# Reshaping a minibinder for a polyketide cyclase

An asparagine sits in a loop beside a patch rich in leucine and isoleucine, offering hydrogen bonds on a largely greasy surface. This is our site on the target, a polyketide cyclase from an unclassified Hydrogenophaga, or possibly one domain of it.

Target sequence: MLIEHRITISTPPGPIFQIYADVPHWRQWDPDTRAATLDGPLAAGSRGTLTPTQGNTVPMVVTFADPARGFTVESRIPLLLRMVFEHEMTPLGPSQTEVVHRVTLSGLLSSLIGPALKRQLDAGLPVTLARLKQMAETGSPD

Starting binder: SGLTDEEIEAKIIELLKEAAKNPEDYRKALGLAAVGVILILFGSPEELQAYKDELAANSGDKGTAIALEIVELTTQ

This is the structural model for those sequences.
């Protein structure tokens, strides 16, 4: 199952990636994340935890990161659920970037959990993207 | 716990094999475990604990007992 939302941000990718790379402050643009930690930089192989605003702490691993393209994290509940969170940047011009946030769901219970997860992400991802846009374009948290 | 993801997966597989001895137990275990996962992701710690307590209160039912064990393994 796949959930996807997008926005156009009036900056090049660099300022957006600086916001992504500031992992302790993810709650500033992602209201669905209360806390996040990594044992290293935002780079492939770094491991840490993600604590949803309403939810319990789960492990996460960065599987991809590129300052010009975005980053991907994976979070798992063993056997039952695998969530891949993609944050994709595509330049549209010298001061304009399309940002896609995409969640892919797999695992034994993914079809049973999918409708509830989709409702939550369809409500949350547009707000997350709007806050990211505001932060990148103004240099200030909302 | 000090269980690895692989060890947790192996334990869940054995629990589901036990549940599969009766199709209704299997379906119930999966359904109740799915609610557990939803609460892991979107429920408060208090809501998750209340759900575990509800499962425990009904653990005379085999499907419910197996679901509780699965939820406990995934919330350690």
């Amino acid at each position: 199952m796949l959930i996807e939302h997008r926005i156009t941000i009036s900056t090049p990718p660099g300022p957006i990636f600086q916001i992504y790379a500031d992992v302790p402050h993810w709650r500033q643009w992602d209201p669905d994340t209360r806390a996040a930690t990594l044992d290293g930089p935002l780079a492939a192989g770094s491991r840490g935890t993600l604590t949803p605003t309403q939810g319990n702490t789960v492990p996460m691993v960065v599987t991809f990161a590129d300052p010009a393209r975005g980053f991907t994290v994976e979070s798992r509940i063993p056997l039952l659920l695998r969530m891949v969170f993609e944050h994709e940047m595509t330049p549209l011009g010298p001061s304009q970037t399309e940002v896609v946030h995409r969640v892919t769901l797999s695992g034994l219970l993914s079809s049973l959990i999918g409708p509830a997860l989709k409702r939550q992400l369809d409500a949350g991802l547009p707000v997350t993207l709007a806050r990211l846009k505001q932060m990148a374009e103004t240099g200030s948290p909302d | 716990s000090g269980l690895t993801d692989e060890e947790i997966e192996a334990k869940i597989i054995e629990l589901l094999k036990e549940a599969a001895k009766n199709p209704e137990d299997y379906r119930k275990a999966l359904g109740l475990a799915a609610v557990g996962v939803i609460l892991i992701l979107f429920g408060s710690p208090e809501e998750l604990q209340a759900y575990k307590d509800e499962l425990a209160a009904n653990s005379g039912d085999k499907g419910t007992a197996i679901a509780l064990e699965i939820v406990e393994l995934t919330t350690q």

The binder has 76 residues. Its helix 1 lies against the target's Pro78 loop, helix 2 runs across the hydrophobic patch to that asparagine, Asn56, and helix 4 reaches target Ile77. All structures and binding outcomes here are computed, not measured.

Each candidate mutates the current lead, initially the starting binder. Mutations carry forward only when a candidate takes the lead.

## D5S+E9F

Problem: What happens when helix 1 trades two acids for serine and phenylalanine?

Solution: Predicted affinity is far lower. Binder Glu9 formed a salt bridge with target Arg76 and a hydrogen bond to the Leu79 backbone, and phenylalanine can make neither. Ser5 gives up Asp5's contact with target Pro78, and the whole binder shifts. Either mutation could be responsible.

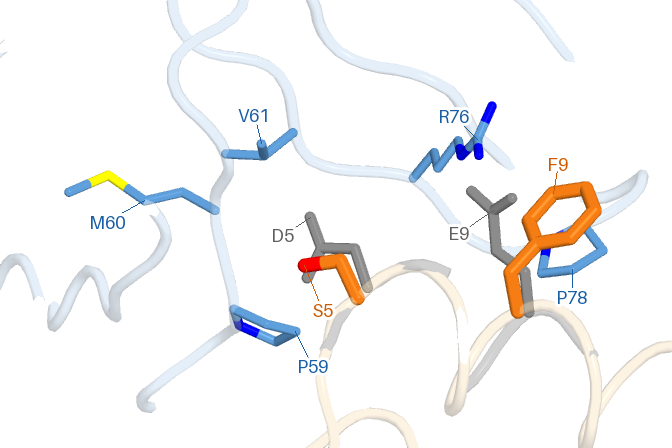
D5S+E9F near target Val61, Arg76 and Pro78, with the old binder laid onto the new pose, old side chains gray, new ones orange and target residues blue. Only one of the repeated predictions is pictured each time, with dashes for its possible hydrogen bonds; the text counts only contacts that most of the models share.

## E9L+L39Y

Problem: How does leucine in helix 1 fare alongside tyrosine in helix 2?

Solution: The pair is predicted to be very damaging. Leu9 still rests on target Pro78 and Leu79 but lacks glutamate's polar bonds. Tyr39 keeps the backbone hydrogen bond to target Asn56. Binder Ile12, Val37 and Ile40 each lose hydrophobic contact, suggesting a looser fit overall.

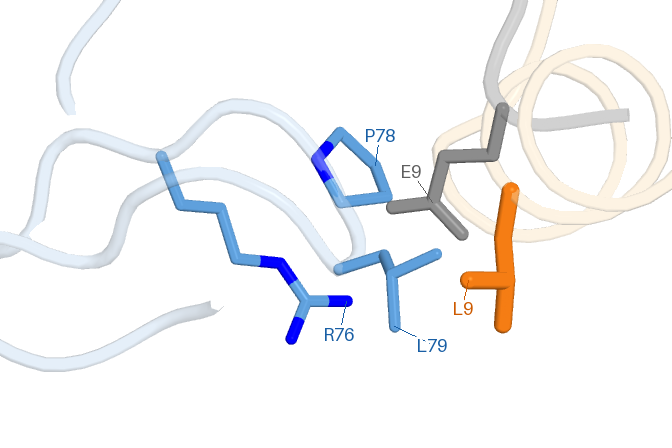
E9L beside target Arg76, Pro78 and Leu79.

## L16Y+F42Y

Problem: What do tyrosines in helices 1 and 2 do?

Solution: The modelled interaction gets much weaker. Tyr16 gains contact with target Leu79, but Tyr42 only grazes Leu117 and Gln120, where phenylalanine sat snugly. The added hydroxyl may fit poorly, though the mutations are not separated.

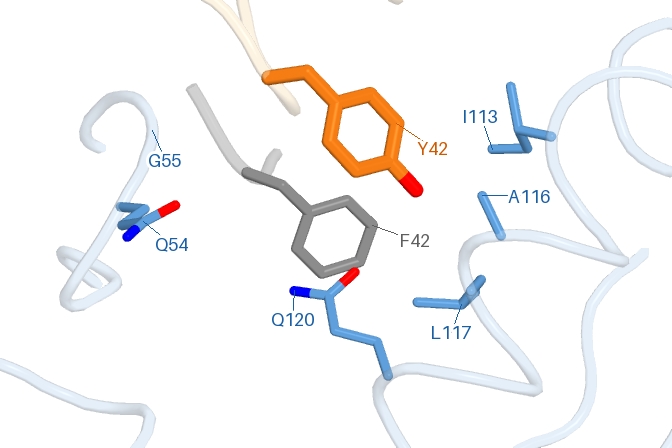
F42Y near target Ala116, Leu117 and Gln120.

## A33K

Problem: Can a helix 2 alanine become lysine?

Solution: This is expected to hurt badly. Ala33 just brushes target Leu109, and with lysine the binder has no reliable placement. A long, charged side chain probably finds neither room nor a partner here.

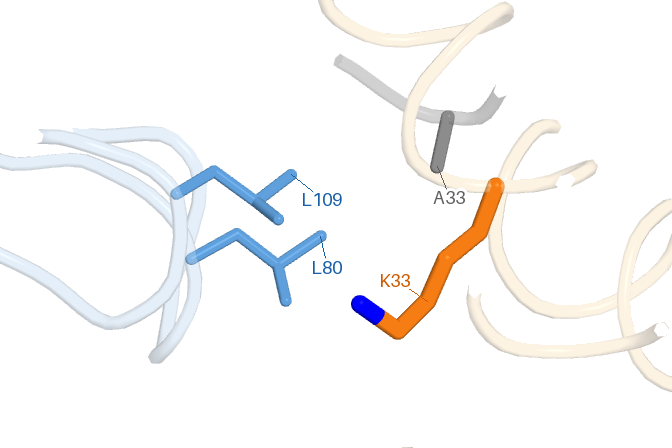
A33K near target Leu80 and Leu109.

## L16F+G43A

Problem: What about phenylalanine in helix 1 and alanine in the loop after helix 2?

Solution: They are predicted to be harmless, but no better, so the current lead stays. Phe16 reaches target Leu80 and Leu108, whereas leucine only skimmed the latter. Ala43 preserves glycine's backbone bond to target Asn56. Extra packing evidently need not bring a gain.

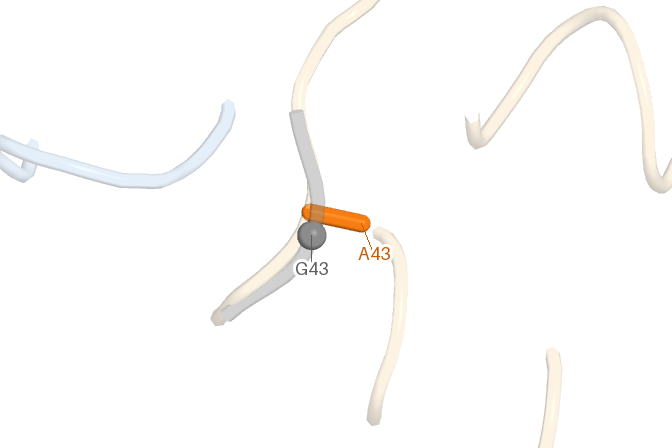
G43A, with no target residue close enough to draw.

## I40P

Problem: How does proline do near the end of helix 2?

Solution: It is predicted to be highly harmful. Pro40 keeps the backbone-to-backbone bond with target Asn56, but loses isoleucine's other bond to that residue and its packing on Ile77. Binder Val37 also slips off target Leu80 and Ile113. Proline lacks a backbone NH and may distort this turn.

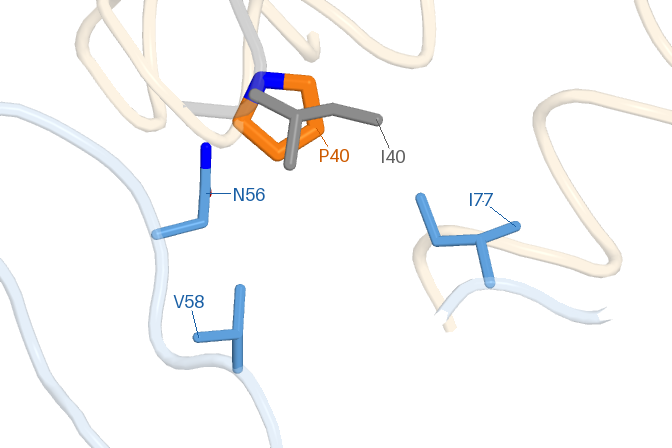
I40P beside target Asn56, Val58 and Ile77.

## E9Y+I38Y

Problem: What if tyrosine replaces a helix 1 glutamate and a helix 2 isoleucine?

Solution: The pair is predicted to be tolerated, leaving the current lead in place. Tyr9 lies on target Pro78 and Leu79 without glutamate's polar bonds, so those are not indispensable. Position 38 trades contact with target Ile113 for Ala116 and a hydrogen bond to Gln120, perhaps compensating.

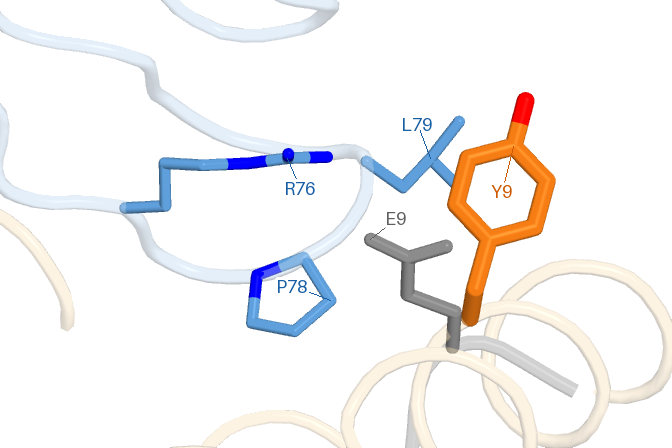
E9Y beside target Arg76, Pro78 and Leu79.

## L41K+T74F

Problem: How do lysine in helix 2 and phenylalanine in helix 4 combine?

Solution: Predicted affinity is much lower, and no dependable binding arrangement emerges. Binder Leu41 had rested on target Met83, and Thr74 on Ile77. Burying a charge at the first or crowding the second could explain it.

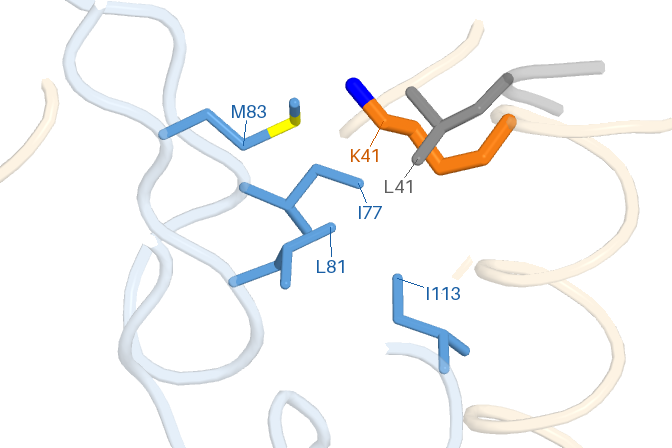
L41K near target Ile77, Leu81, Met83 and Ile113.

## T74V

Problem: What does swapping a helix 4 threonine for valine do?

Solution: It is predicted to be advantageous, and this candidate becomes the current lead. Both residues touch target Ile77. Valine keeps threonine's branched shape but replaces its hydroxyl with a methyl, which plausibly suits that nonpolar neighbor better.

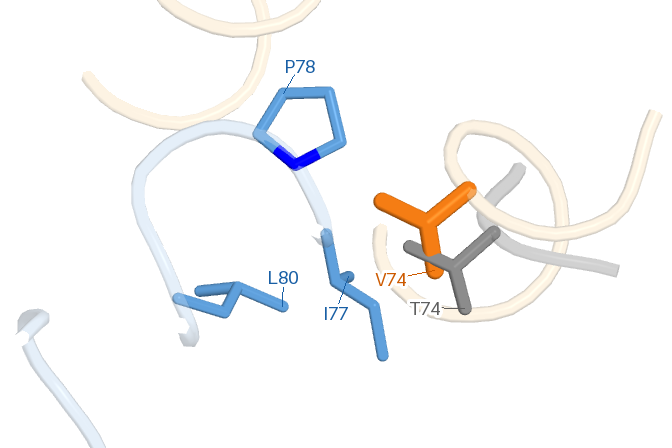
T74V beside target Ile77, Pro78 and Leu80.

## I13R+V37F

Problem: What follows from arginine in helix 1 and phenylalanine in helix 2?

Solution: The modelled interaction gets far weaker. Arg13 leans on target Leu79, which isoleucine scarcely reached. Phe37 adds target Leu81 and Leu109 to valine's partners, Ile77, Leu80 and Ile113. Yet binder Glu9 loses its bond to the Leu79 backbone and Ile40 leaves target Ile77, so the added bulk may pry the surfaces apart.

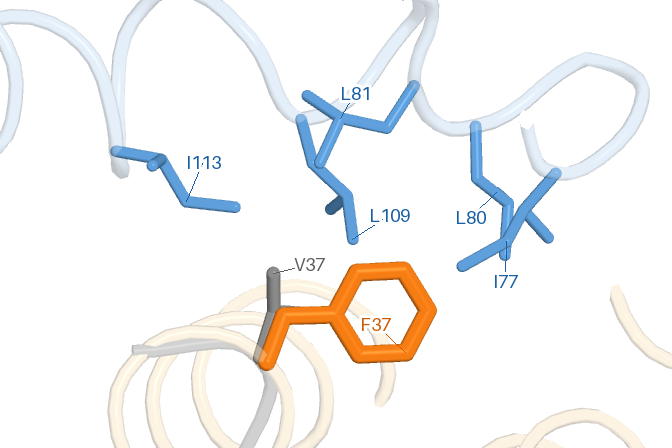
V37F among target Ile77, Leu80, Leu81, Leu109 and Ile113.

## D5M+V74R

Problem: How does methionine in helix 1 fare with arginine in helix 4?

Solution: Together they are expected to hurt severely. Asp5 had touched target Pro78 and Val74 target Ile77, but the new contacts cannot be placed with confidence. A large cation seems ill suited to valine's nonpolar spot, although methionine may contribute.

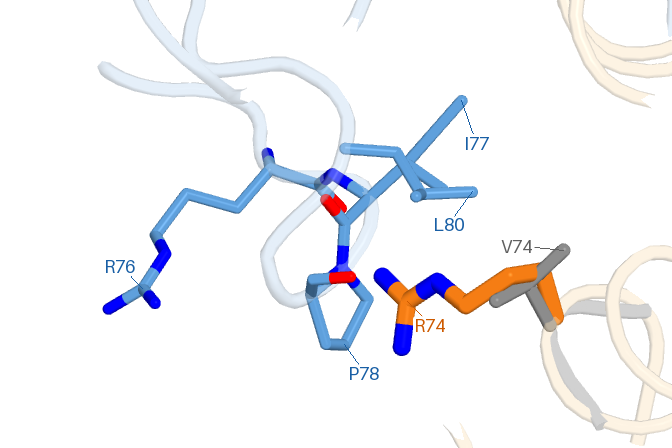
V74R, laid onto the earlier design's pose, near target Arg76, Ile77, Pro78 and Leu80.

## L39N+I70W

Problem: What about asparagine in helix 2 and tryptophan in helix 4?

Solution: This combination is predicted to be very harmful. Asn39 retains the backbone bond to target Asn56, while Trp70 loses isoleucine's faint touch on target Leu80. Binder Glu9's bond to the Leu79 backbone also goes. These small changes hardly explain so large a drop.

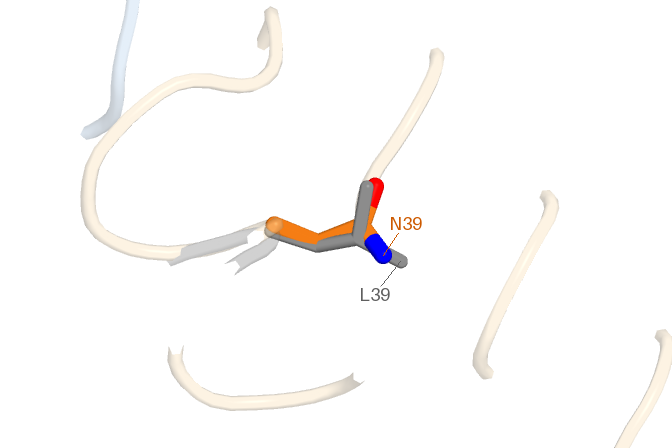
L39N, with no target residue near enough to show.

## I12M+P45H

Problem: What happens with methionine in helix 1 and histidine in helix 3?

Solution: Predicted affinity is lower. Met12 keeps isoleucine's partners, target Leu79 and Leu80, and His45, like proline, only skims target Asn56. However, binder Glu9 detaches from Leu79 and Ile40 from target Ile77, hinting at a subtly altered fit.

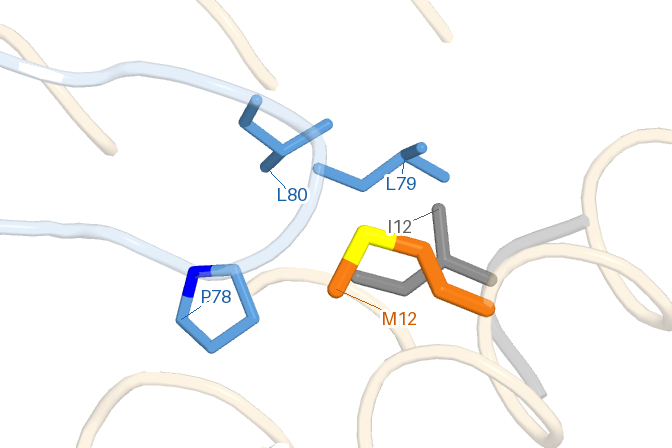
I12M beside target Pro78, Leu79 and Leu80.

## K62P

Problem: Can proline replace a helix 4 lysine?

Solution: It is predicted to be harmless, and the current lead is retained. Neither residue holds a lasting contact with the target, which probably explains the indifference.

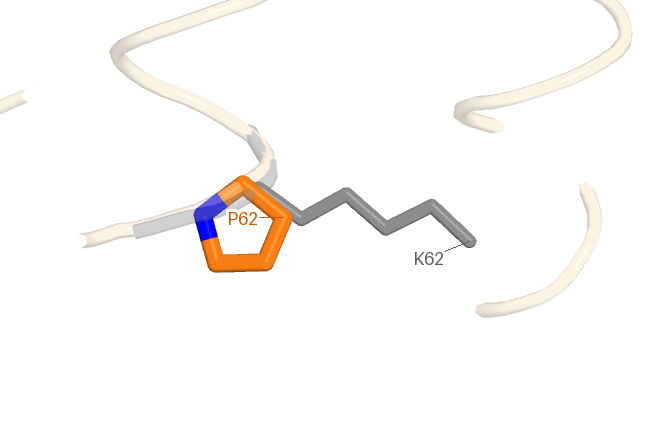
K62P, with no target residue within drawing range.

## L30V+A34L

Problem: What if one helix 2 side chain shrinks while another grows?

Solution: The exchange is predicted to be severely damaging. Binder Leu30 lay against target Leu108 and Leu109, but valine hardly reaches Leu109. Leu34 extends alanine's contact with target Leu112 to Leu109 and Ile113, while binder Ile12 leaves target Leu80. Lost reach, crowding or both may be at work.

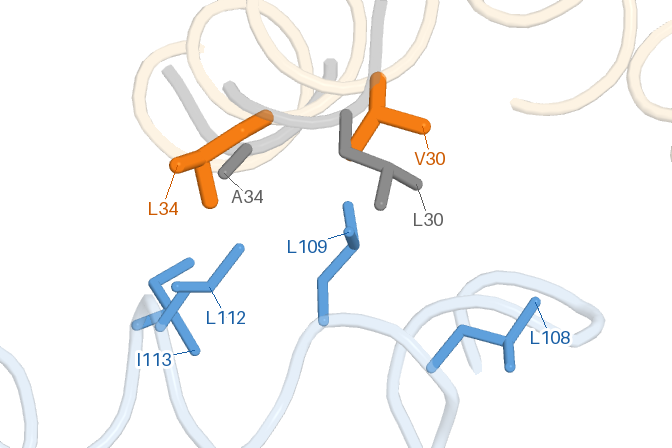
L30V+A34L facing target Leu108, Leu109, Leu112 and Ile113.

## L30A

Problem: What does trimming that helix 2 leucine to alanine do alone?

Solution: The modelled interaction gets weaker. Ala30 has no stable contact with the target, and packing rearranges: binder Ala34 and Val37 gain target Leu109 but lose Leu112 and Ile113, respectively. As with valine, a shorter side chain appears unable to cover this edge.

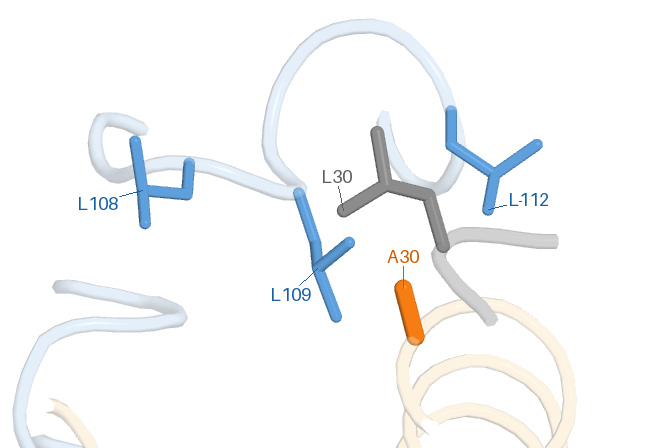
L30A near target Leu108, Leu109 and Leu112.

## A29V+F42Q

Problem: How do valine and glutamine fare at opposite ends of helix 2?

Solution: They are predicted to be helpful, and both join the current lead. Gln42 keeps phenylalanine's packing on target Leu117 and Gln120 and adds a hydrogen bond to Gln120. Binder Leu41 also gains target Leu117. Position 29 stays clear of the target, making glutamine the likelier cause, though it is never tested alone.

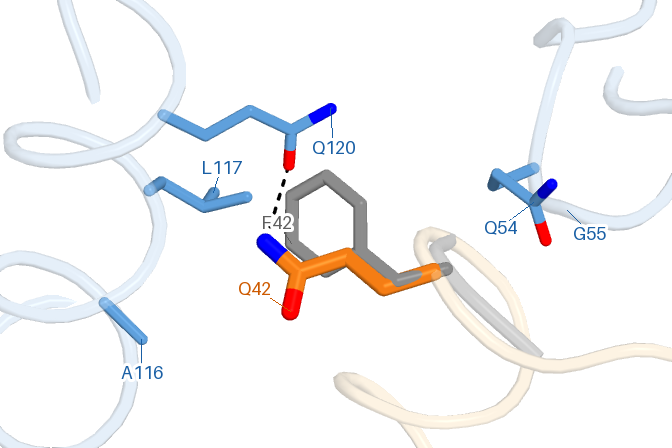
F42Q beside target Ala116, Leu117 and Gln120.

## What this target wants

The best design is A29V+F42Q+T74V, with higher predicted affinity than the start and a confidently modelled interface.

Final binder: SGLTDEEIEAKIIELLKEAAKNPEDYRKVLGLAAVGVILILQGSPEELQAYKDELAANSGDKGTAIALEIVELVTQ

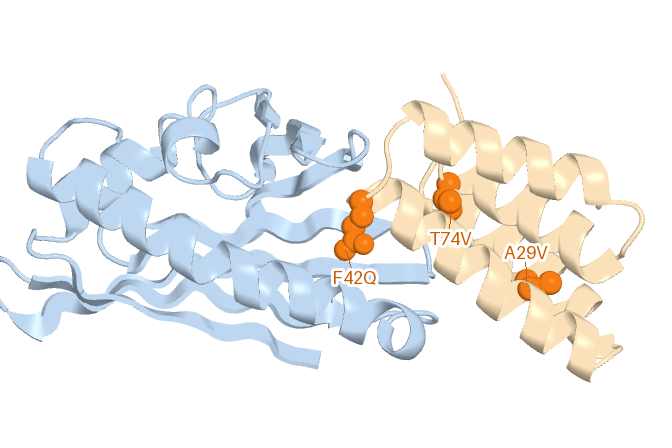
The final complex, with the target pale blue, the binder pale orange and side chains that differ from the start as orange spheres.

The predictions favor a closely fitted hydrophobic face on helix 2: leucine's reach at binder position 30, small residues at 33 and 34, and aliphatic Val37, Ile38, Ile40 and Leu41 over the target's nonpolar patch. Compact Val74 suits target Ile77. In helix 1, Asp5, Ile8, Glu9 and Ile12 cover the target's Pro78 to Leu80 stretch.

Polar bonds line the edges. The binder's backbone at 39, 40 and 43 holds target Asn56, Gln42 pairs with target Gln120, and Glu9 bonds to the target's Leu79 backbone. Glu9's salt bridge is absent from the final model.

The predictions argue against lysine at binder position 33, proline at 40 and a shorter residue at 30. Paired mutations also suggest avoiding charge at 41 or 74 and bulk at 34, 37 or 74. On this surface, fit appears to matter more than simply touching more of the target.